Minibinder variants against a Chitinophaga response regulator receiver domain

The target was a response regulator receiver domain-containing protein from Chitinophaga, with this sequence: MKKTILVIDDSAPIRYLLEAMLSKEYSVVSAADGFLALAWLSNGNSVDCIVTDLQMPNISGWELLDHLSSSVLYRDIPVVVLSGNVETDATELTNKYSNVFAFTRKPFDPVQLMKTVGEIVGRRVAAAV

The starting binder was a 63-residue miniprotein: MSANERQLYVAIAVIKRFPKSMSDTEKATYRNFLKYIGQELDEEGNDNEELRALIEEGRRILQ

Predicted complex (target, then binder):
């Protein structure tokens, strides 16, 4: 069974692209904001990696990370952050949230993003041995 | 339809649907993707003229 990636981004063009790219190797679910993402997770769905933006309406990516990291159910799910905000401090993110495994700026390189996700999902499988 | 073909059709549909509303960052991300998918088709030896024409159309719209 394919690993599952949850993609969270308020940009419809970016969500559609990430779905198309990642679906080559993974089962992909997307959400337009953190609230919809959390609702989807609360239905008992499992996920192997989350790819999320930080700047989103309703629940920001920062608020989402707070919720994920404080939950015994979700705090072990690795997160890849995508950000178009040049002011975002990747060191602050990774220092504050141990579940943030990677930070990628927009515009992103599809080759590098697929590689990053693959390493994260493969590392998690290896660690579970 | 191959995964690369599906990805390309999705990308082109988005480019045609949202060209005025896409930010410079979104356009740059899509240009990166069109380059990537062209390389993937080359590596597969895919000579499909329609797919190549779609890539060029997408590049033109994103200019």
């Amino acid at each position: 069974m394919k690993k599952t990636i949850l993609v969270i981004d308020d940009s419809a063009p970016i969500r559609y692209l990430l779905e198309a790219m990642l679906s080559k190797e993974y089962s992909v679910v997307s959400a337009a904001d953190g609230f919809l993402a959390l609702a989807w997770l609360s239905n008992g769905n499992s996920v192997d990696c989350i790819v999320t933006d930080l700047q989103m309406p309703n629940i920001s990516g920062w608020e989402l990370l707070d919720h994920l990291s404080s939950s015994v159910l979700y705090r072990d799910i690795p997160v890849v952050v995508l950000s178009g905000n040049v002011e975002t401090d990747a060191t602050e993110l990774t220092n504050k949230y141990s579940n943030v495994f990677a930070f990628t700026r927009k515009p992103f390189d599809p080759v590098q993003l697929m590689k990053t996700v693959g390493e994260i999902v493969g590392r998690r499988v290896a660690a579970a041995v | 339809m191959s995964a690369n073909e599906r990805q390309l059709y999705v990308a082109i549909a988005v480019i045609k649907r949202f060209p005025k509303s896409m930010s410079d960052t979104e356009k740059a991300t899509y240009r990166n993707f069109l380059k990537y998918i062209g390389q993937e088709l080359d590596e597969e030896g895919n000579d499909n003229e329609e797919l190549r024409a779609l890539i060029e159309e997408g590049r033109r719209i994103l200019q």

The site comprised a target helix presenting Pro13, Ile14, Tyr16, Leu17, Ala20, Met21 and Lys24, the loop residue Ser11 just before it, and a neighbouring stretch from Lys106 to Val111. The binder laid its first helix along that target helix, while its second helix spanned both parts of the site. All the structures and outcomes described here were predicted computationally, and none was measured. Each trial edited the best design so far, called the parent.

1. Glu26Asp ranked higher than the starting design and became the parent. On the binder's second helix, Glu26 had hydrogen-bonded to target Ser11 and rested against target Pro13 and Ile14. Aspartate kept the bond and the Ile14 contact, although both it and binder Phe18 lost touch with Pro13. The shorter side chain may have delivered the same carboxylate with less flexibility to give up.

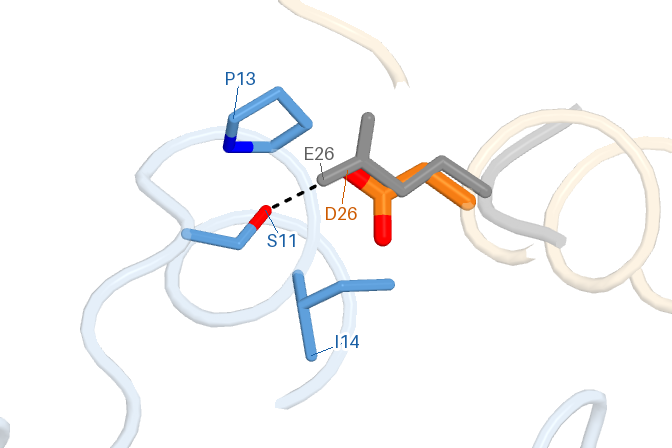
Glu26Asp beside target Ser11, Pro13 and Ile14, with the old side chain in gray, the new one in orange and target residues in blue. Each close-up shows one of several predicted models, with close polar atoms joined by dashes; only those that persist from model to model count as bonds in the text.

2. Gln7Phe + Tyr30Thr ranked higher, and both edits were carried forward. On the first helix, Phe7 kept glutamine's contact with target Ala20 and added Met21, a natural partner for an aromatic ring. Thr30 still met target Leu17 but gave up tyrosine's packing and backbone hydrogen bond at target Pro13. Elsewhere, binder Asn4 gained a hydrogen bond to target Lys24, and binder Phe18 settled against target Ala12 and Pro13. Neither edit could be credited alone.

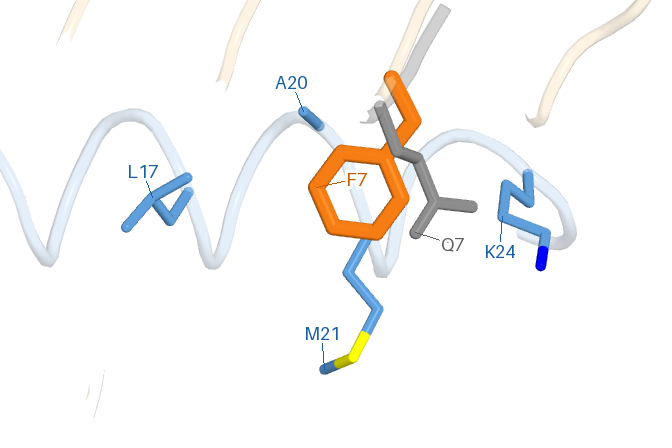
Gln7Phe with target Leu17, Ala20, Met21 and Lys24.

3. Asp26Leu + Ala28Lys ranked far lower, so the parent stood. Asp26 had bonded to target Ser11 and Ala28 had lain against target Pro107, but the variant could not be placed reliably on the target. Leucine cannot make that side-chain bond, and lysine brings length and charge to a small nonpolar contact. Either could have been responsible.

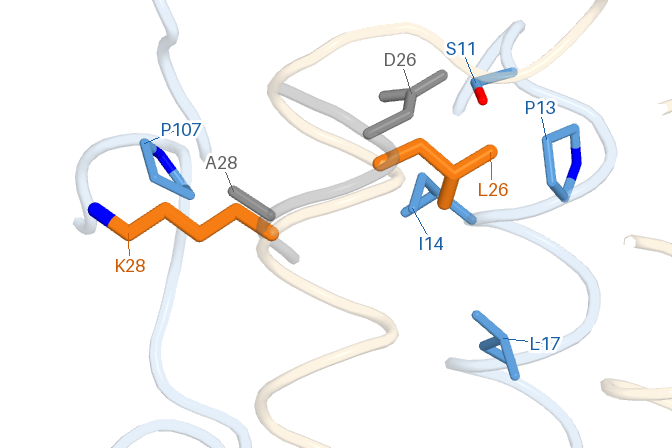
Asp26Leu + Ala28Lys overlaid on the parent's pose, near target Ser11, Pro13, Ile14, Leu17 and Pro107.

4. With Glu40Tyr, the design ranked lower and was set aside. Glu40, far along the second helix, had formed a salt bridge with target Lys24, whereas tyrosine found no lasting partner. Losing the charge pair without gaining any packing probably explained the drop.

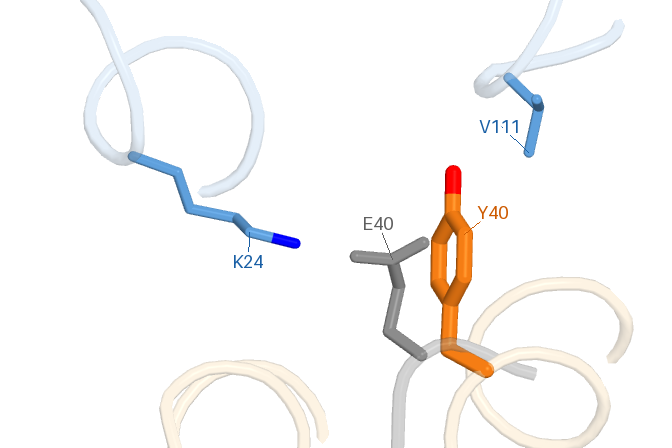
Glu40Tyr with target Lys24 and Val111.

5. Leu8Gly + Gln39Ile ranked higher and gave the next parent. Position 8, in the first helix, had no persistent target contact with either side chain. Gln39, in the second, had only grazed target Val111, and isoleucine lost even that. The contacts did not explain the gain, and glycine usually makes a helix less stable.

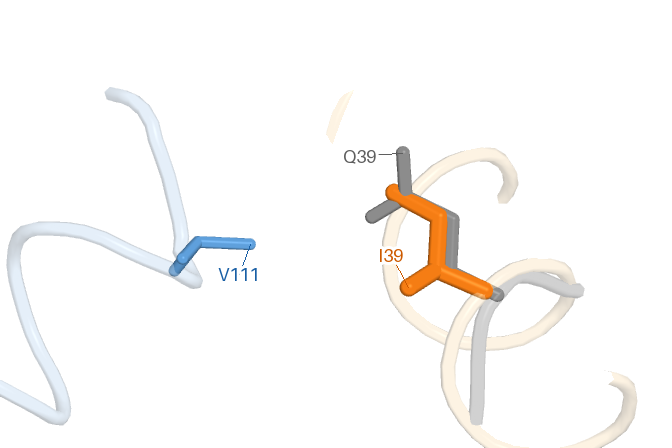
Gln39Ile and target Val111.

6. The reversal Ile39Gln left the ranking about level, and the parent kept Ile39. Glutamine recovered its faint contact with target Val111 to no evident effect. Since this variant still carried Gly8, the preceding gain most likely came from Leu8Gly.

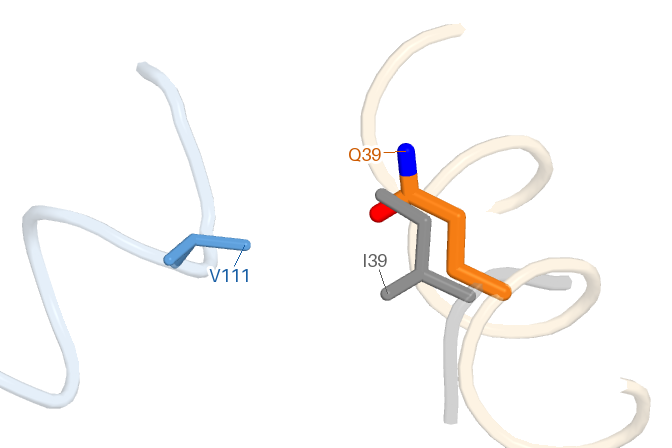
Ile39Gln and target Val111.

7. Phe7Ile + Thr29Arg ranked far below the parent and was dropped. Phe7 had covered target Ala20 and Met21, while Thr29, on the second helix, had nestled among target Ile14, Pro107 and Phe108. The variant gave no dependable binding geometry. A long, charged arginine seemed a poor match for that mostly nonpolar recess, although losing the ring at position 7 may also have hurt.

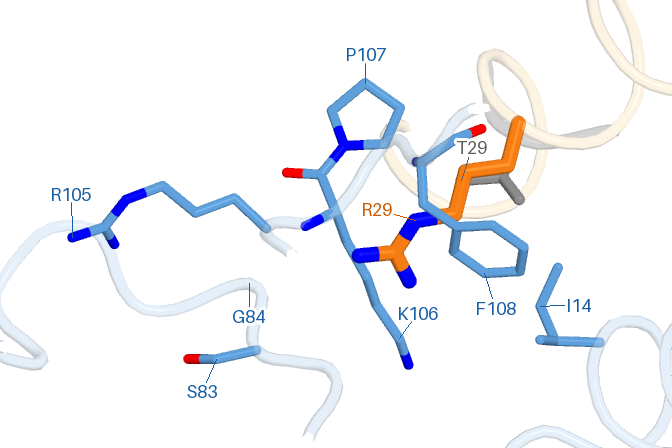
Thr29Arg overlaid on the parent's pose, among target residues including Ile14, Lys106, Pro107 and Phe108.

8. Ala11Met + Asp26Phe also ranked far lower. In the parent, Ala11 on the first helix just brushed target Leu17, and Asp26 met target Ser11 and Ile14. The variant's placement was too uncertain to assign new contacts. Both edits added bulk facing the target, and phenylalanine removed a hydrogen-bonding group, so crowding or the lost polar interaction could have contributed.

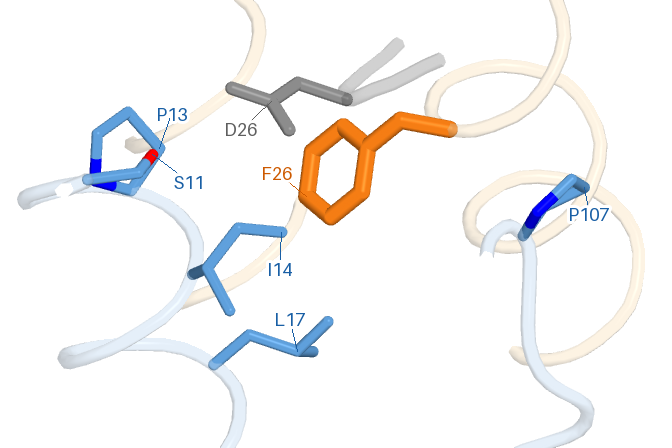
Asp26Phe with target Ser11, Pro13, Ile14, Leu17 and Pro107.

9. Asp26Glu, which restored the starting residue, ranked lower and was not kept. Glutamate retained the hydrogen bond to target Ser11 and the contact with Ile14, and added packing against target Ser11 and Pro13. The rest of the interface shifted, however. Binder Phe7 left target Ala20 and reached Pro110 and Val111; target Lys24 lost its bond to binder Asn4 and met binder Arg6; and binder Thr25 came off target Pro107. The extra methylene may have nudged the binder out of its preferred seating, in line with trial 1.

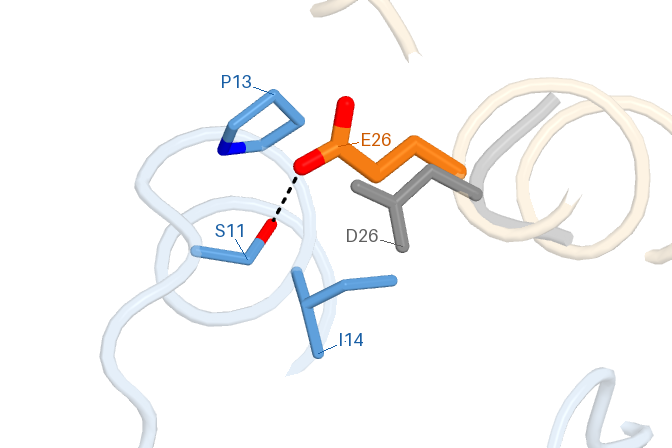
Asp26Glu beside target Ser11, Pro13 and Ile14.

10. Asp26Glu + Thr29Gln ranked far lower, leaving the parent in place. No trustworthy complex emerged to compare with the parent's contacts. Because Asp26Glu alone had cost less and preserved a defined interface, the further loss pointed to Thr29Gln, at least alongside Glu26. Glutamine was probably too long and polar to replace threonine among target Ile14, Pro107 and Phe108.

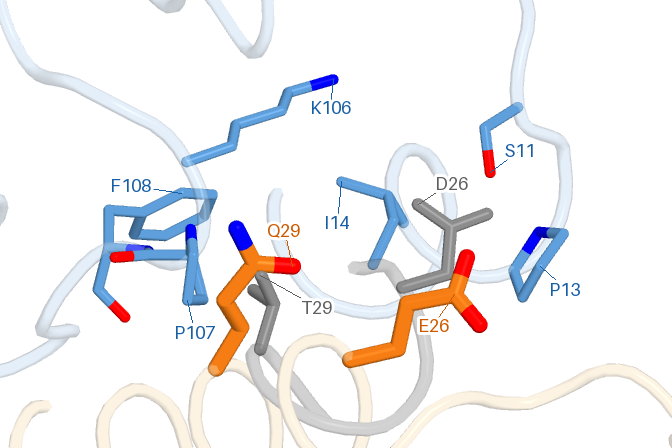
Asp26Glu + Thr29Gln overlaid on the parent's pose, with target Ser11, Pro13, Ile14 and Lys106 to Phe108.

11. For Phe33Trp + Glu40Asp, the ranking was far lower, and neither edit was retained. Phe33 had projected from the second helix into a hydrophobic patch formed by target Leu17, Leu18, Met21, Phe108 and Pro110, and Glu40 had paired with target Lys24. The variant had no well-defined position on the target. Tryptophan may have overfilled the patch, or aspartate may have fallen short of the lysine, and the trial could not separate these effects.

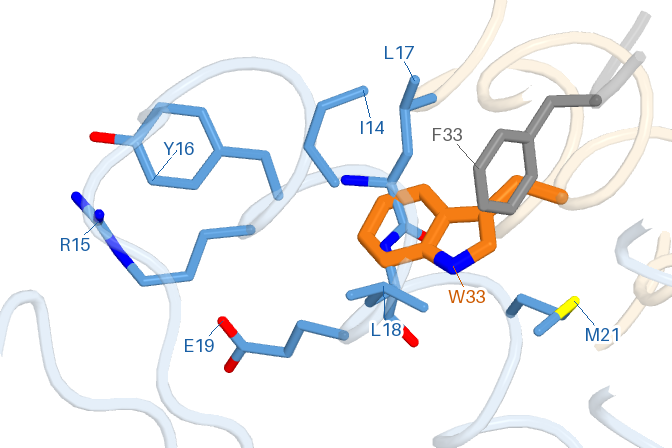
Phe33Trp overlaid on the parent's pose, near target residues including Ile14, Leu17, Leu18 and Met21.

12. Phe18Gly + Thr29Gln ranked far lower than the parent. Phe18, at the end of the first helix, had covered target Ala12, Pro13 and Tyr16, a surface that glycine has no side chain to bury. The new contacts could not be read with confidence. Glutamine again displaced the compact Thr29 and was already suspect, so the result did not establish how much Phe18 mattered.

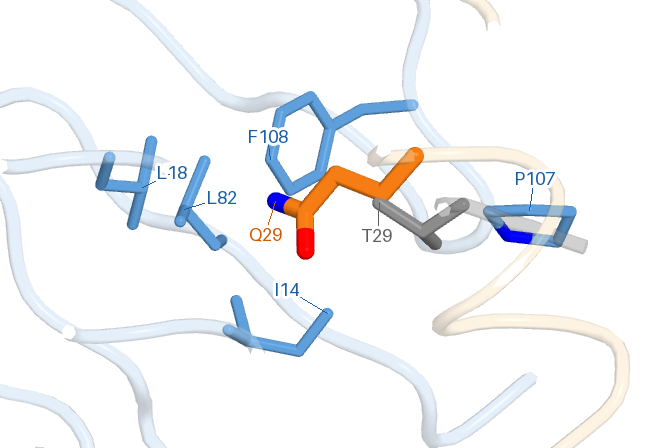
Thr29Gln overlaid on the parent's pose, with target Ile14, Leu18, Leu82, Pro107 and Phe108.

13. Pro19Ala + Ile39Gln ranked higher and took over as the parent. Position 19, closing the first helix, made no sustained target contact before or after, and Gln39 regained only its light touch on target Val111. Ile39Gln alone had been neutral in trial 6, which implicated Pro19Ala. The contacts offered no reason, but alanine may have allowed a more regular end to the helix.

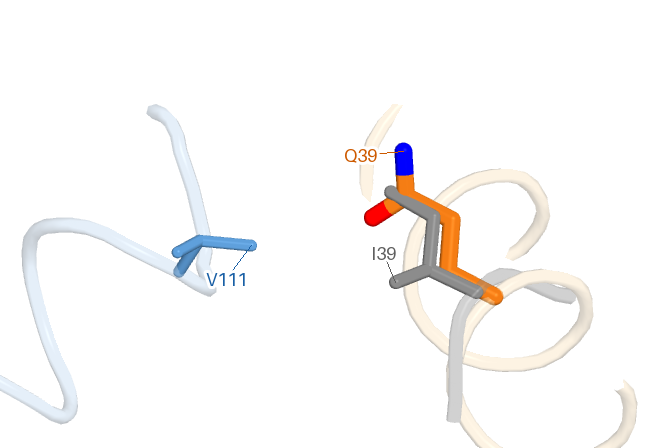
Ile39Gln shown with target Val111.

14. Lys16Arg + Gly38Glu ranked about the same and was not carried forward. Neither position 16 on the first helix nor position 38 on the second engaged the target consistently, with old or new side chains. That fitted the lack of change.

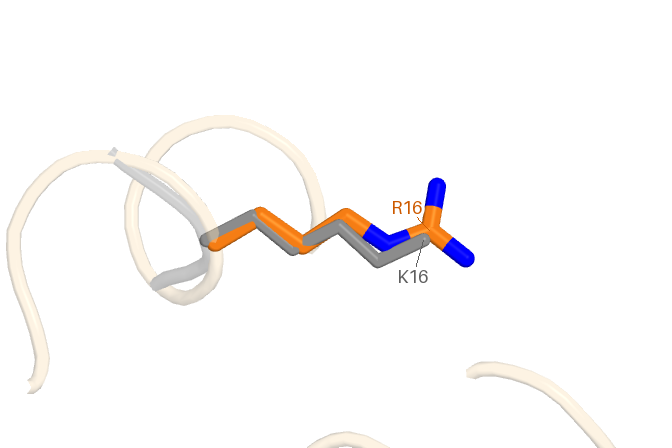
Lys16Arg, with no target residue near enough to draw.

15. Arg17Glu + Asp26Tyr ranked far lower and was discarded. Arg17, on the first helix, had skimmed target Tyr16, and glutamate lost that contact. Tyr26 lay against target Ser11 and Ile14 without aspartate's hydrogen bond. As in trials 3 and 8, a bulky residue at position 26 accompanied a large fall, though the charge reversal at position 17 may have shared the blame.

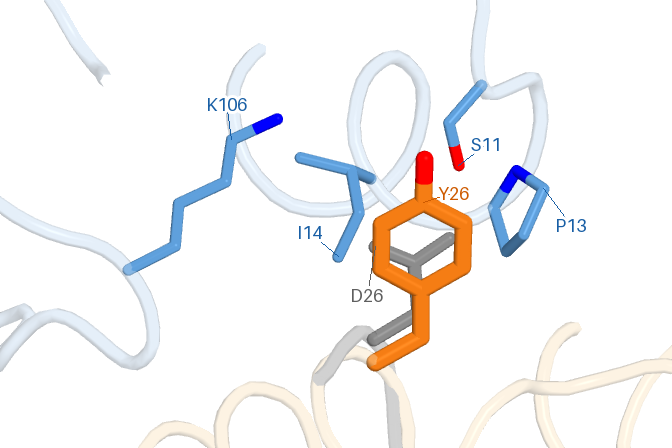
Asp26Tyr with target Ser11, Pro13, Ile14 and Lys106.

16. Asp26Thr + Ala28Ile came out roughly even with the parent, which was retained. Thr26 lost the bond to target Ser11 but touched Pro13 as well as Ile14, and Ile28 kept alanine's contact with target Pro107. Binder Thr29 gained a hydrogen bond to the backbone of target Phe108, and binder Phe7 reached target Lys24. The Ser11 bond thus seemed dispensable when position 26 stayed small, perhaps because the new contacts compensated.

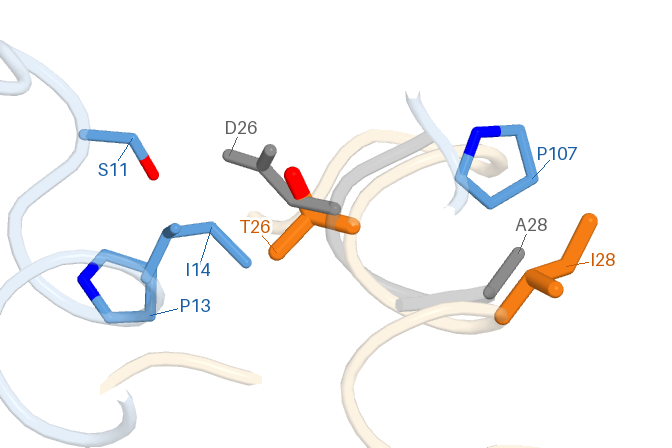
Asp26Thr + Ala28Ile beside target Ser11, Pro13, Ile14 and Pro107.

17. Val10Ala + Phe33Tyr ranked far lower and was not adopted. Val10, on the first helix, had sat against target Ala20, which alanine hardly reached. Tyr33 kept most of phenylalanine's contacts but traded packing against target Leu18 for a hydrogen bond to its backbone, and binder Tyr36 lost target Met21. Burying a hydroxyl may have cost more than the bond returned, although the thinner packing at position 10 was also a plausible cause.

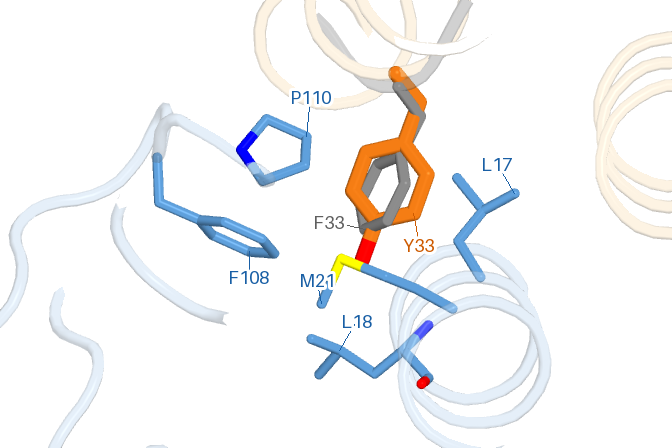
Phe33Tyr among target Leu17, Leu18, Met21, Phe108 and Pro110.

The best design overall came from trial 13. It carried Gln7Phe + Leu8Gly + Pro19Ala + Glu26Asp + Tyr30Thr, ranked far higher than the start and had a confidently predicted interface. Its sequence was: MSANERFGYVAIAVIKRFAKSMSDTDKATTRNFLKYIGQELDEEGNDNEELRALIEEGRRILQ

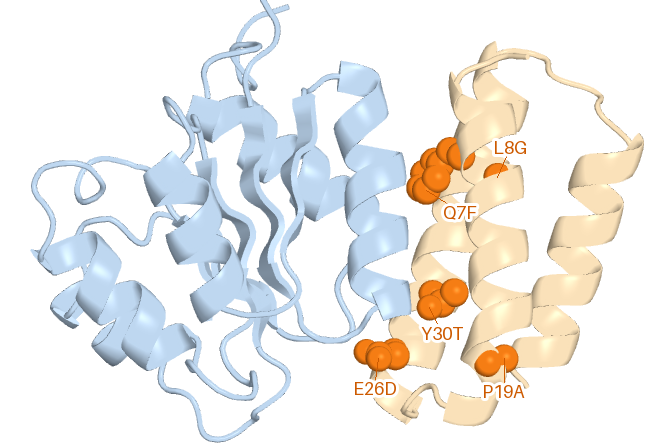
The whole final complex, with the target in pale blue, the binder in pale orange and side chains that differ from the start as orange spheres.

Against this target, the predictions favored a closely fitted hydrophobic centre with polar contacts at its edges. On the binder's second helix, Phe33 occupied the patch around target Leu17, Met21 and Phe108, and a compact Thr29 fitted between target Ile14 and Pro107. Binder Asn32 bonded to the backbone of target Phe108, and binder Tyr36 covered target Met21, Pro110 and Val111. The first helix supplied a nonpolar face of Phe7, Val10, Val14 and Phe18, with Phe7 favored as a pair with Thr30.

At one edge, the predictions preferred a short polar residue at binder position 26, beside target Ser11: aspartate outranked glutamate, and threonine was tolerated together with Ile28. At the other, they preferred binder Glu40 paired with target Lys24. Binder Gly8 and Ala19 appeared to help without steady contact with the target. Predicted binding suffered when tyrosine replaced that salt-bridging glutamate. It suffered most in variants with a bulky residue at position 26, a long polar one at 29, or a larger, more polar ring at 33, which made these the substitutions to avoid, although each was tried only alongside another edit.